The target is coenzyme PQQ synthesis protein D (PqqD) from Eubacteriales.

Target sequence: MAKSKENYLDYVPRHNVNFPWKEVNGRVEVRMENRGAVNRIAQKLFKRPAFSLIELDEFGSFVWKQIDGKRSIYEIGAAVKERFGDRAEPLYERLSGFAKTLHNQRFIVYENKIRKGK

Starting minibinder sequence: SENESVREVERPLEPMRIRSFVAEPDEEAELLAIRDFARLVRENPQAMAEFVRANLEALSPAARAEAIARLRRWLARGSRLYGVDFSAFFPLVQ

This is the structural model for those sequences.
């Protein structure tokens, strides 16, 4: 139960630097490059993909751009609510699910440490 | 709430669209992959044989047959070019 003791909304996400991204036509596009000798072998021998492009929708693109390694998921939620209003609902369910997806894909990592109290 | 609100509720909750790209055939890139393969086999032949076996098992029968044919060519070329002992792979290409 890897997260049984921690409030998921208190996690502070940052982008994984191994996944470059850019904004294309108002949407975030993340590039997942399958690098390294083992992956090159798999690409040529087994015809595995060399790379993937992951386009985020409007909601996901905004959330992605809010991820800064400084704000918690809860704090990012405030920005999401401000931007989307009622369209964001159910806000923290959607936000938590999206963050979990990004983390499972390794596109984000979490800071080990909650911000110091000030 | 007006038509805008109804449209928002009906929007797909599909935050990602994934497009994957397979490299086109390229003889130079394949030769470099054979070089990488020979190097990794020299370093740990059993780990590489297990990697290849697992990937072959994941393929459809038709794709597996094609991959085995490519593997046979790689074993021959790798032996000729780099002198690597590929005996760990012989069960996989029979």

Every structure described here, and every gain, loss or tie, is a computational estimate rather than a measurement.

Q: What happens when the starting design receives E30W/L59V, in its first helix and a loop?

A: Predicted affinity is far lower, so the start remains the running best. Binder Glu30 only grazes target Lys44, whereas Trp30 packs against it. Val59 loses the faint contact that leucine makes with target Phe46, while binder Phe51 gains packing against target Ile41 and Ala42. These contacts do not explain so large a drop.

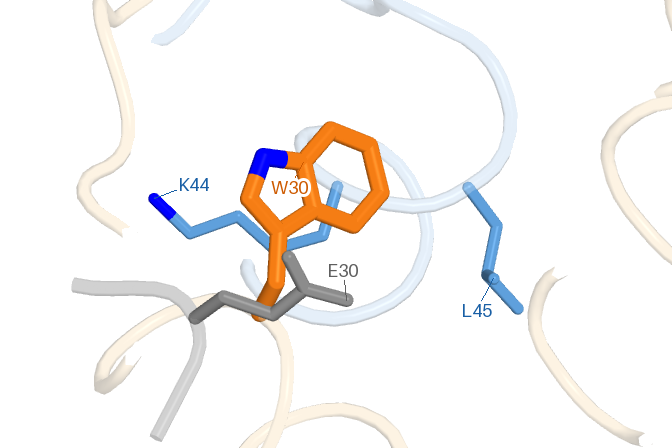
E30W is shown near target Lys44 and Leu45, with the old side chain gray, the new one orange and target residues blue. Throughout, dashed lines are the polar contacts of just the one model drawn; only those that persist from model to model count as bonds in the text.

Q: How does R19T/F51L, in the binder's second strand and second helix, compare?

A: The calculation rates it about the same, and neither change is kept. Thr19 retains the backbone hydrogen bond to target Leu53 but loses arginine's salt bridge to target Glu29. Binder Phe51 rests against target Val38 and Phe46, while the smaller leucine only brushes Val38. Neither original side chain appears essential.

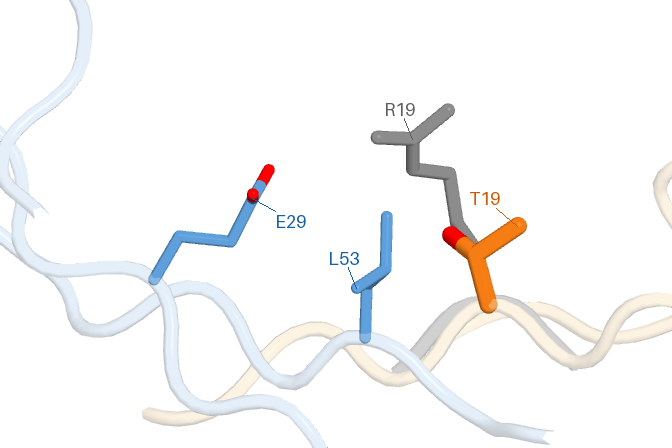
R19T is shown with target Glu29 and Leu53.

Q: What does F37M, in the first helix, do on its own?

A: Predicted binding is essentially unchanged, and the running best stays. Methionine packs against target Ile41 as phenylalanine does, although binder Phe51 loses its contact with target Phe46. A flexible nonpolar side chain seems able to stand in for the aromatic ring.

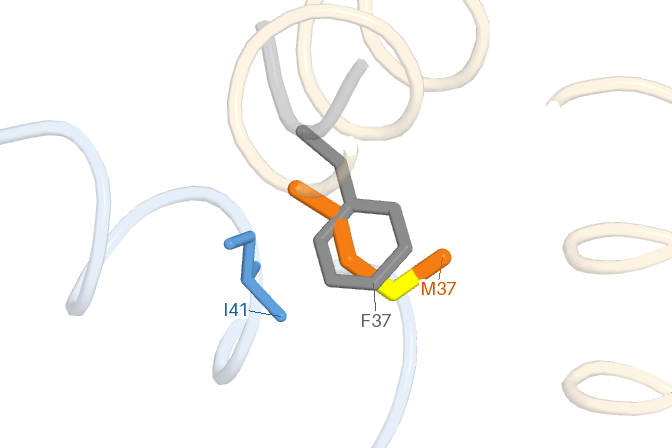
F37M is shown beside target Ile41.

Q: And what about F37D at the same position?

A: This variant is strongly disfavored by the calculation and is set aside. The model cannot place it reliably on the target, so there are no new contacts to read. Since methionine is tolerated, the likely problem is putting a short, charged side chain against nonpolar target Ile41, where it would shed water without gaining a partner.

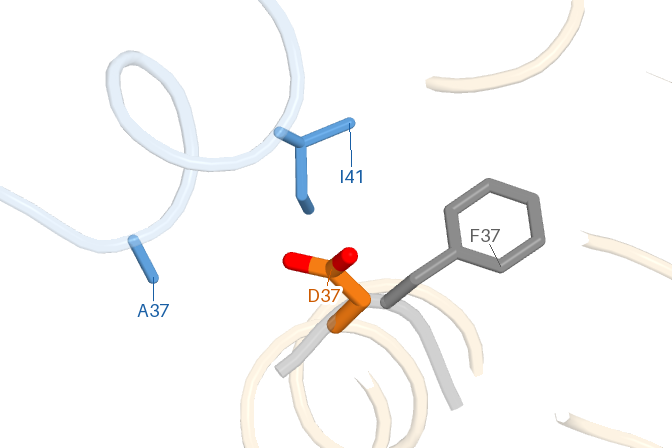
F37D is shown near target Ala37 and Ile41, with the variant laid onto the earlier design's pose.

Q: How does the binder fare with R11M/F21S, in its first and second strands?

A: It is a poorer predicted binder, and the pair is dropped. Met11 packs against target Phe59 and Arg94, whereas arginine only skims target Arg87. Ser21 keeps the backbone hydrogen bonds to target Ala50 and Phe51 and still touches the latter, but lacks phenylalanine's packing against target Leu53. That loss may outweigh the gain, though the changes are not separated here.

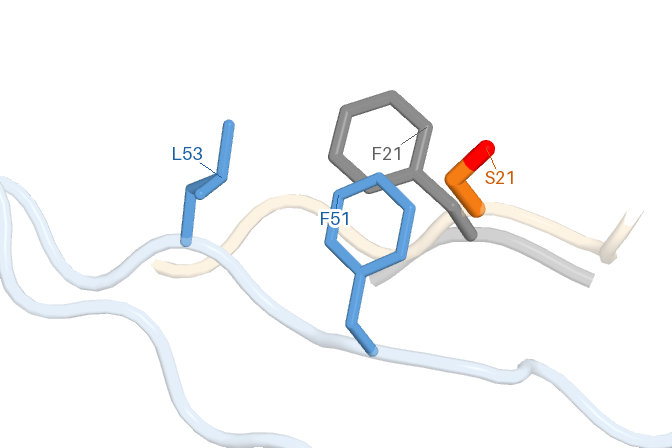
F21S is shown with target Phe51 and Leu53.

Q: What follows from I18L/F21W/F51I, spanning the second strand and second helix?

A: The combination is predicted to diminish binding, leaving the running best in place. Leu18 contacts target Ile54 as isoleucine does. Trp21 preserves phenylalanine's contacts and adds target Ser52. However, Ile51 gives up the packing against target Val38 and Phe46, and binder Arg19 loses its salt bridge to target Glu29. Similar losses are tolerated in R19T/F51L, so the contacts point to no clear cause.

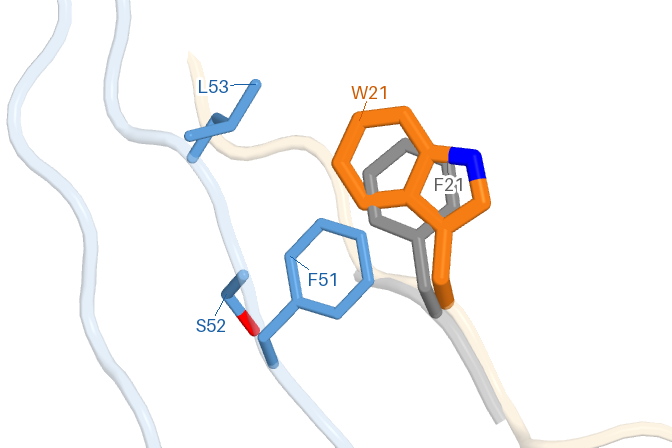
F21W is shown alongside target Phe51, Ser52 and Leu53.

Q: What is the effect of P15T, in the second strand?

A: Predicted affinity is higher, and this variant becomes the running best. Thr15 keeps the backbone hydrogen bond to target Asp57 while losing proline's packing against target Phe98, so added contact does not account for the gain. Threonine generally suits a strand better than proline, and may help this segment lie along the target's strand.

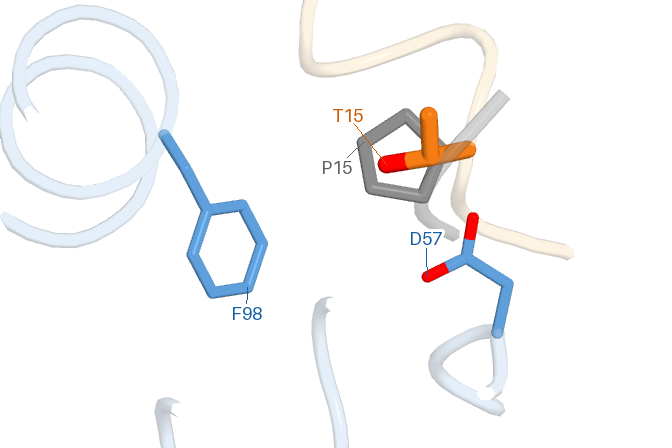
P15T is shown with target Asp57 and Phe98.

Q: With Thr15 in place, what comes of P12L/L13N/D36W, in a loop and the first helix?

A: The model sees little difference, and the changes are not carried forward. Leu12 reaches target Gly97 and Phe98, where proline has no stable contact, and binder position 13 has none before or after. Trp36 still touches target Ala37 but loses aspartate's packing against target Ile41 and salt bridge to target Arg40. The gains and losses may cancel, or each may matter little.

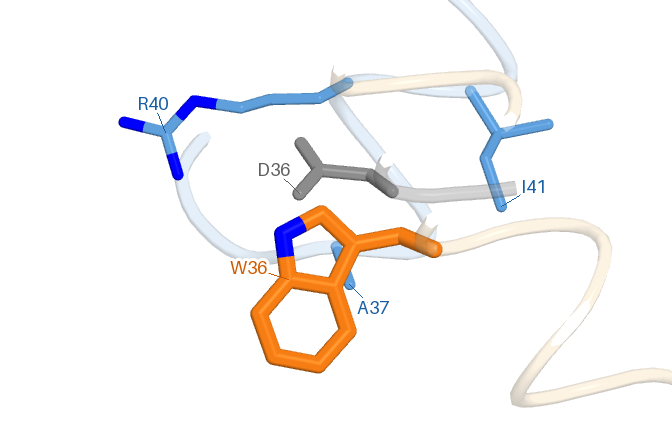
D36W is shown near target Ala37, Arg40 and Ile41.

Q: How does the second strand respond to T15R/R19F?

A: Predicted affinity stays about level, so the P15T variant remains the running best. Arg15 adds a salt bridge to target Asp57 and packing against target Phe59 and Phe98, but brings its positive charge close to target Arg94. Phe19 trades the salt bridge to target Glu29 for packing against target Glu55. Both positions keep their backbone hydrogen bonds, which may matter more than these side-chain exchanges.

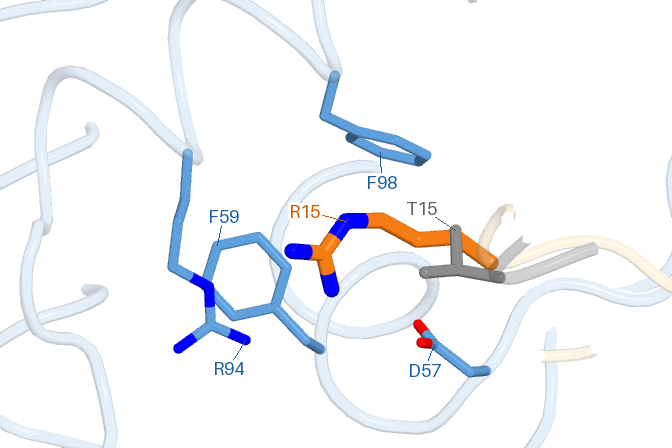
T15R is shown among target Asp57, Phe59, Arg94 and Phe98.

Q: Where does F21I/L56Y, in the second strand and second helix, leave the design?

A: It is far less likely to bind, by the model, and is not kept. No dependable bound arrangement emerges. In the running best, binder Phe21 lies against target Phe51 and Leu53, and binder Leu56 against target Phe46. Branched isoleucine or the larger, more polar tyrosine could fit these nonpolar sites poorly, but this variant cannot tell us which.

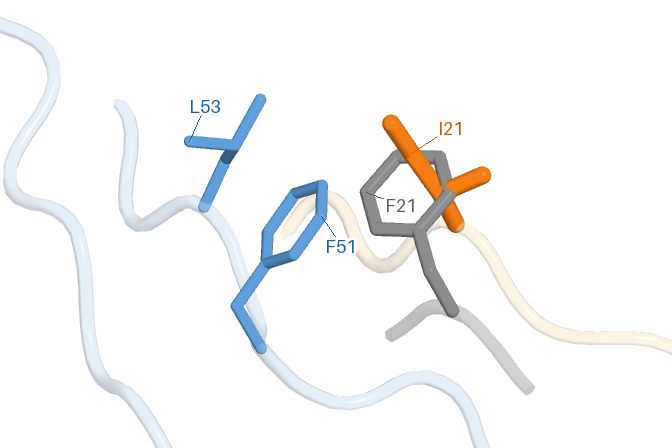
F21I is shown with target Phe51 and Leu53, the variant being overlaid on the earlier design's pose.

Q: What does the calculation make of R11T/E24P, in the first strand and the loop after the second?

A: The pair is predicted to boost binding and joins Thr15 in the running best. Neither arginine nor threonine at binder position 11 holds a lasting contact, and Pro24, like glutamate, only grazes target Lys44. Elsewhere, binder Leu13 now packs against target Gly97, and binder Glu14 hydrogen-bonds to the backbone of target Asp57, despite nearing its negative charge. The benefit looks indirect, perhaps through a stiffer loop or a more settled strand.

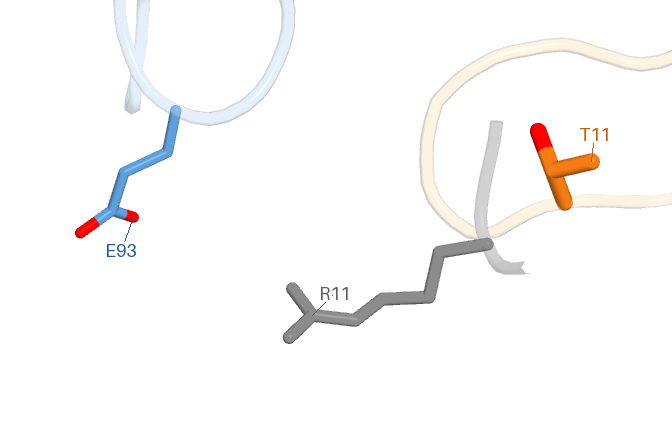
R11T is shown with target Glu93.

Q: What happens with L13F/F21K/F51E, in a loop, the second strand and the second helix?

A: This is a much poorer predicted binder, and the running best stands. Phe13 keeps leucine's contact with target Arg94 but exchanges target Gly97 for Pro90 and Glu93. Lys21 retains its backbone bonds and loses target Leu53, while Glu51 loses target Val38 and Phe46. Binder Glu14 also shifts, giving up hydrogen bonds to the target backbone and pairing with target Arg94. Placing charges at nonpolar sites is a plausible cause of the drop.

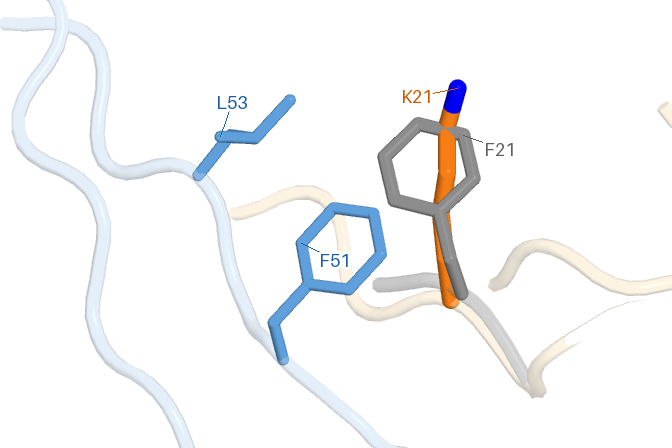
F21K is shown next to target Phe51 and Leu53.

Q: What does F21R do as a single change in the second strand?

A: Predicted affinity is far lower, so the binder keeps Phe21. Arginine maintains the backbone hydrogen bonds to target Ala50 and Phe51 and the packing against the latter, but no longer covers target Leu53. Farther away, binder Leu13 loses target Gly97 and binder Glu14 loses its bond to target Asp57, while binder Met16 gains target Phe98. This variant isolates position 21 and suggests that backbone pairing there needs the support of a well-fitting nonpolar side chain.

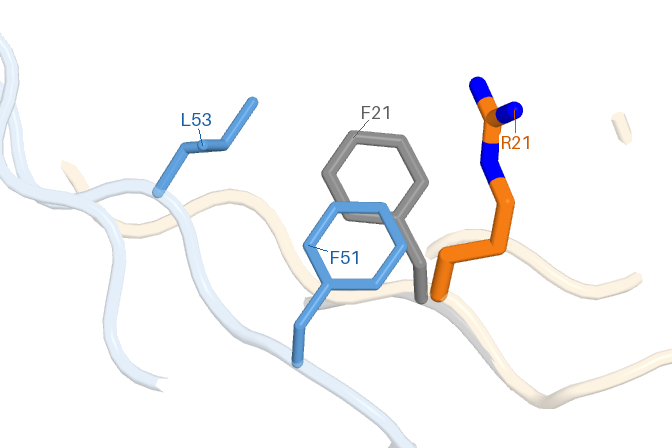
F21R is shown with target Phe51 and Leu53.

Q: How is A33I, in the first helix, received?

A: It is disfavored by the calculation and is not adopted. Binder Ala33 touches only target Lys44, whereas isoleucine also reaches target Arg40 and Ile41. Meanwhile, binder Asp36 loses its own packing against that Ile41. The branched side chain may crowd the facing helices, so touching more residues need not mean fitting better.

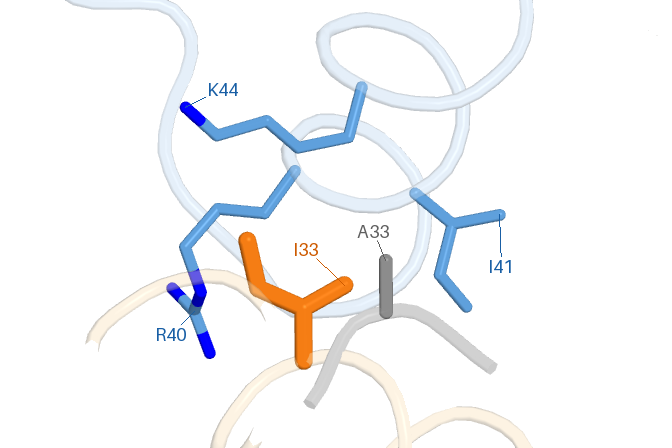
A33I is shown facing target Arg40, Ile41 and Lys44.

Q: What results from D36E/V52I/W74L, in the first, second and third helices?

A: The variant is less likely to bind, by the model, and the running best is unchanged. Glu36 keeps target Ala37 and the salt bridge to target Arg40, but loses target Ile41. Ile52 packs against target Leu45 instead of Phe46, which binder Phe51 also leaves. Binder Trp74 spans target Ile41, Lys44 and Leu45, while leucine reaches only Leu45. Thinner coverage of this helix may be responsible, even though binder Leu40 gains packing against target Ala37 and Val38.

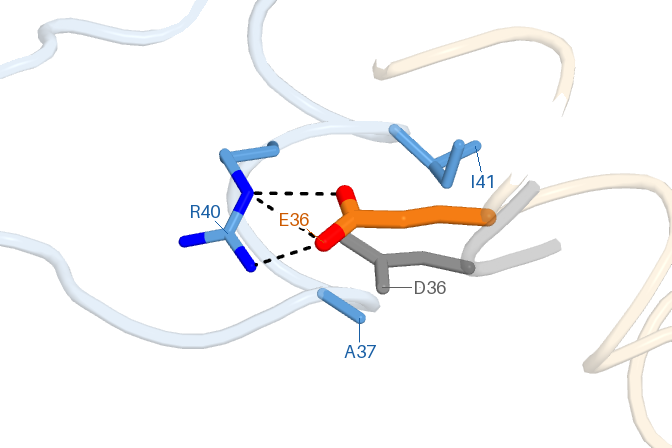
D36E is shown with target Ala37, Arg40 and Ile41.

Q: How does A29Q/L40F, within the first helix, compare?

A: The calculation has no clear preference, and neither change is retained. Gln29 skims target Arg40 and Lys44, much as alanine skims the latter. Phe40 turns leucine's glancing contacts with target Ala37, Val38 and Ile41 into steady packing, and binder Ala33 gains target Arg40 and Ile41. Possibly offsetting this, binder Asp36 loses target Ile41, binder Phe51 loses target Phe46, and binder Arg35 approaches the like charge of target Arg40.

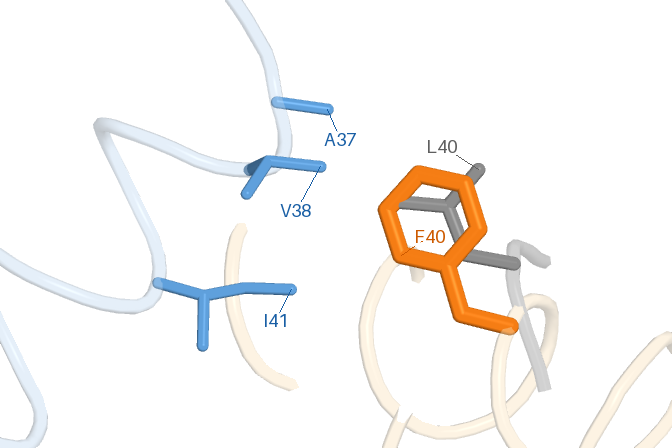
L40F is shown beside target Ala37, Val38 and Ile41.

Q: What is the effect of E14G/T15E/D36E, in the second strand and first helix?

A: It is a better predicted binder and becomes the running best. Gly14 gives up glutamate's hydrogen bonds to the backbone of target Asp57 and Gly60 and its packing against target Phe98, but also removes a negative charge close to that Asp57. Glu15 preserves threonine's backbone bonding to the same aspartate. Glu36 again keeps the salt bridge to target Arg40 and loses target Ile41.

Nearby, binder Thr11 now packs against target Phe98, and binder Pro12 meets target Arg94 through packing and a backbone hydrogen bond, while binder Leu13 leaves target Gly97. Less repulsion and glycine's flexibility may let this segment settle, but no single change can be credited.

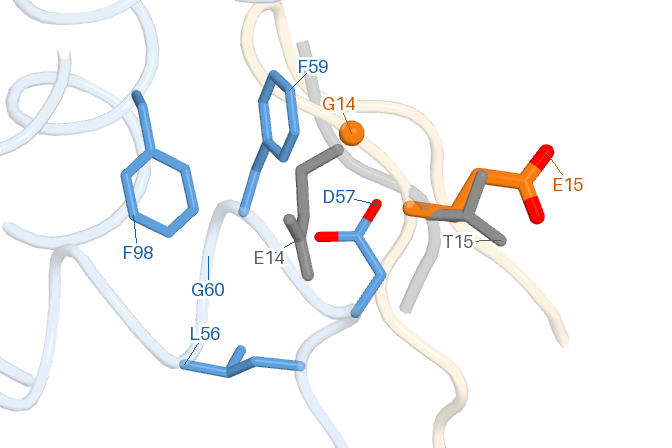
E14G and T15E are shown with target Leu56, Asp57, Phe59, Gly60 and Phe98.

Q: On this background, what does F37D/A58Q do in the first and second helices?

A: It is predicted to diminish binding sharply and is discarded. The model finds no trustworthy placement for the binder. Before the change, binder Phe37 packs against target Ile41, while binder Ala58 has no persistent target contact. F37D alone behaves the same way, making the aspartate the likelier cause.

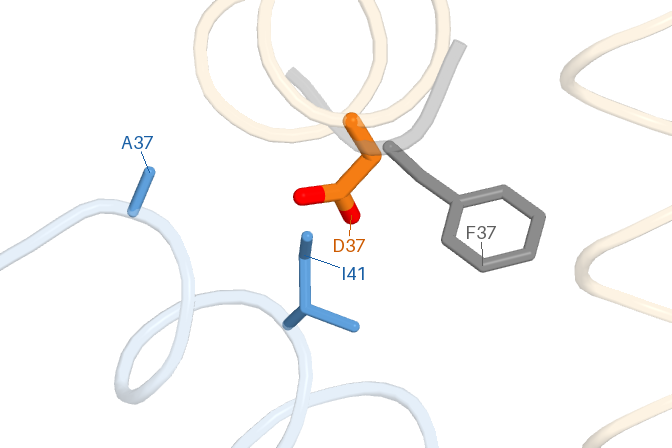
F37D is shown near target Ala37 and Ile41, with this variant superimposed on the earlier design's pose.

The best design overall carries R11T/E14G/P15E/E24P/D36E relative to the start. It is a far better predicted binder than the start, and its interface is modelled with confidence.

Final sequence: SENESVREVETPLGEMRIRSFVAPPDEEAELLAIREFARLVRENPQAMAEFVRANLEALSPAARAEAIARLRRWLARGSRLYGVDFSAFFPLVQ

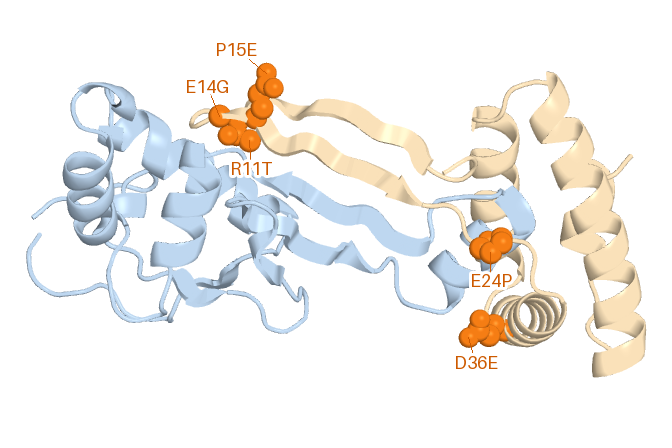
The whole final complex is shown with the target pale blue, the binder pale orange and the side chains that differ from the start as orange spheres.

The predictions favor a binder that pairs a strand with the target's backbone from Ala50 to Asp57, using binder positions 15, 17, 19 and 21. Phenylalanine is preferred at 21, where it covers target Phe51 and Leu53. Every variant replacing it fares worse, although only arginine is tested alone. Binder position 19 is more forgiving, and position 15 favors threonine over proline while also accepting glutamate or arginine in combination. Binder Met16 and Ile18 supply nonpolar packing against target Ile54, and binder Arg17 pairs with target Glu55. Thr11, Gly14 and Pro24 in the binder belong to favored combinations, with their separate contributions unknown.

The predictions also favor nonpolar cover for the target helix bearing Val38, Ile41, Leu45 and Phe46. On the binder, this means phenylalanine or methionine at 37 and a small alanine at 33, with Phe51, Val52, Leu56, Leu71 and Trp74 completing the surface. An acidic binder residue at 36 pairs with target Arg40, though it appears dispensable. By the model, the things to avoid are charge at binder positions 21 and 37, branched bulk at 33, and combinations that strip packing from this helix.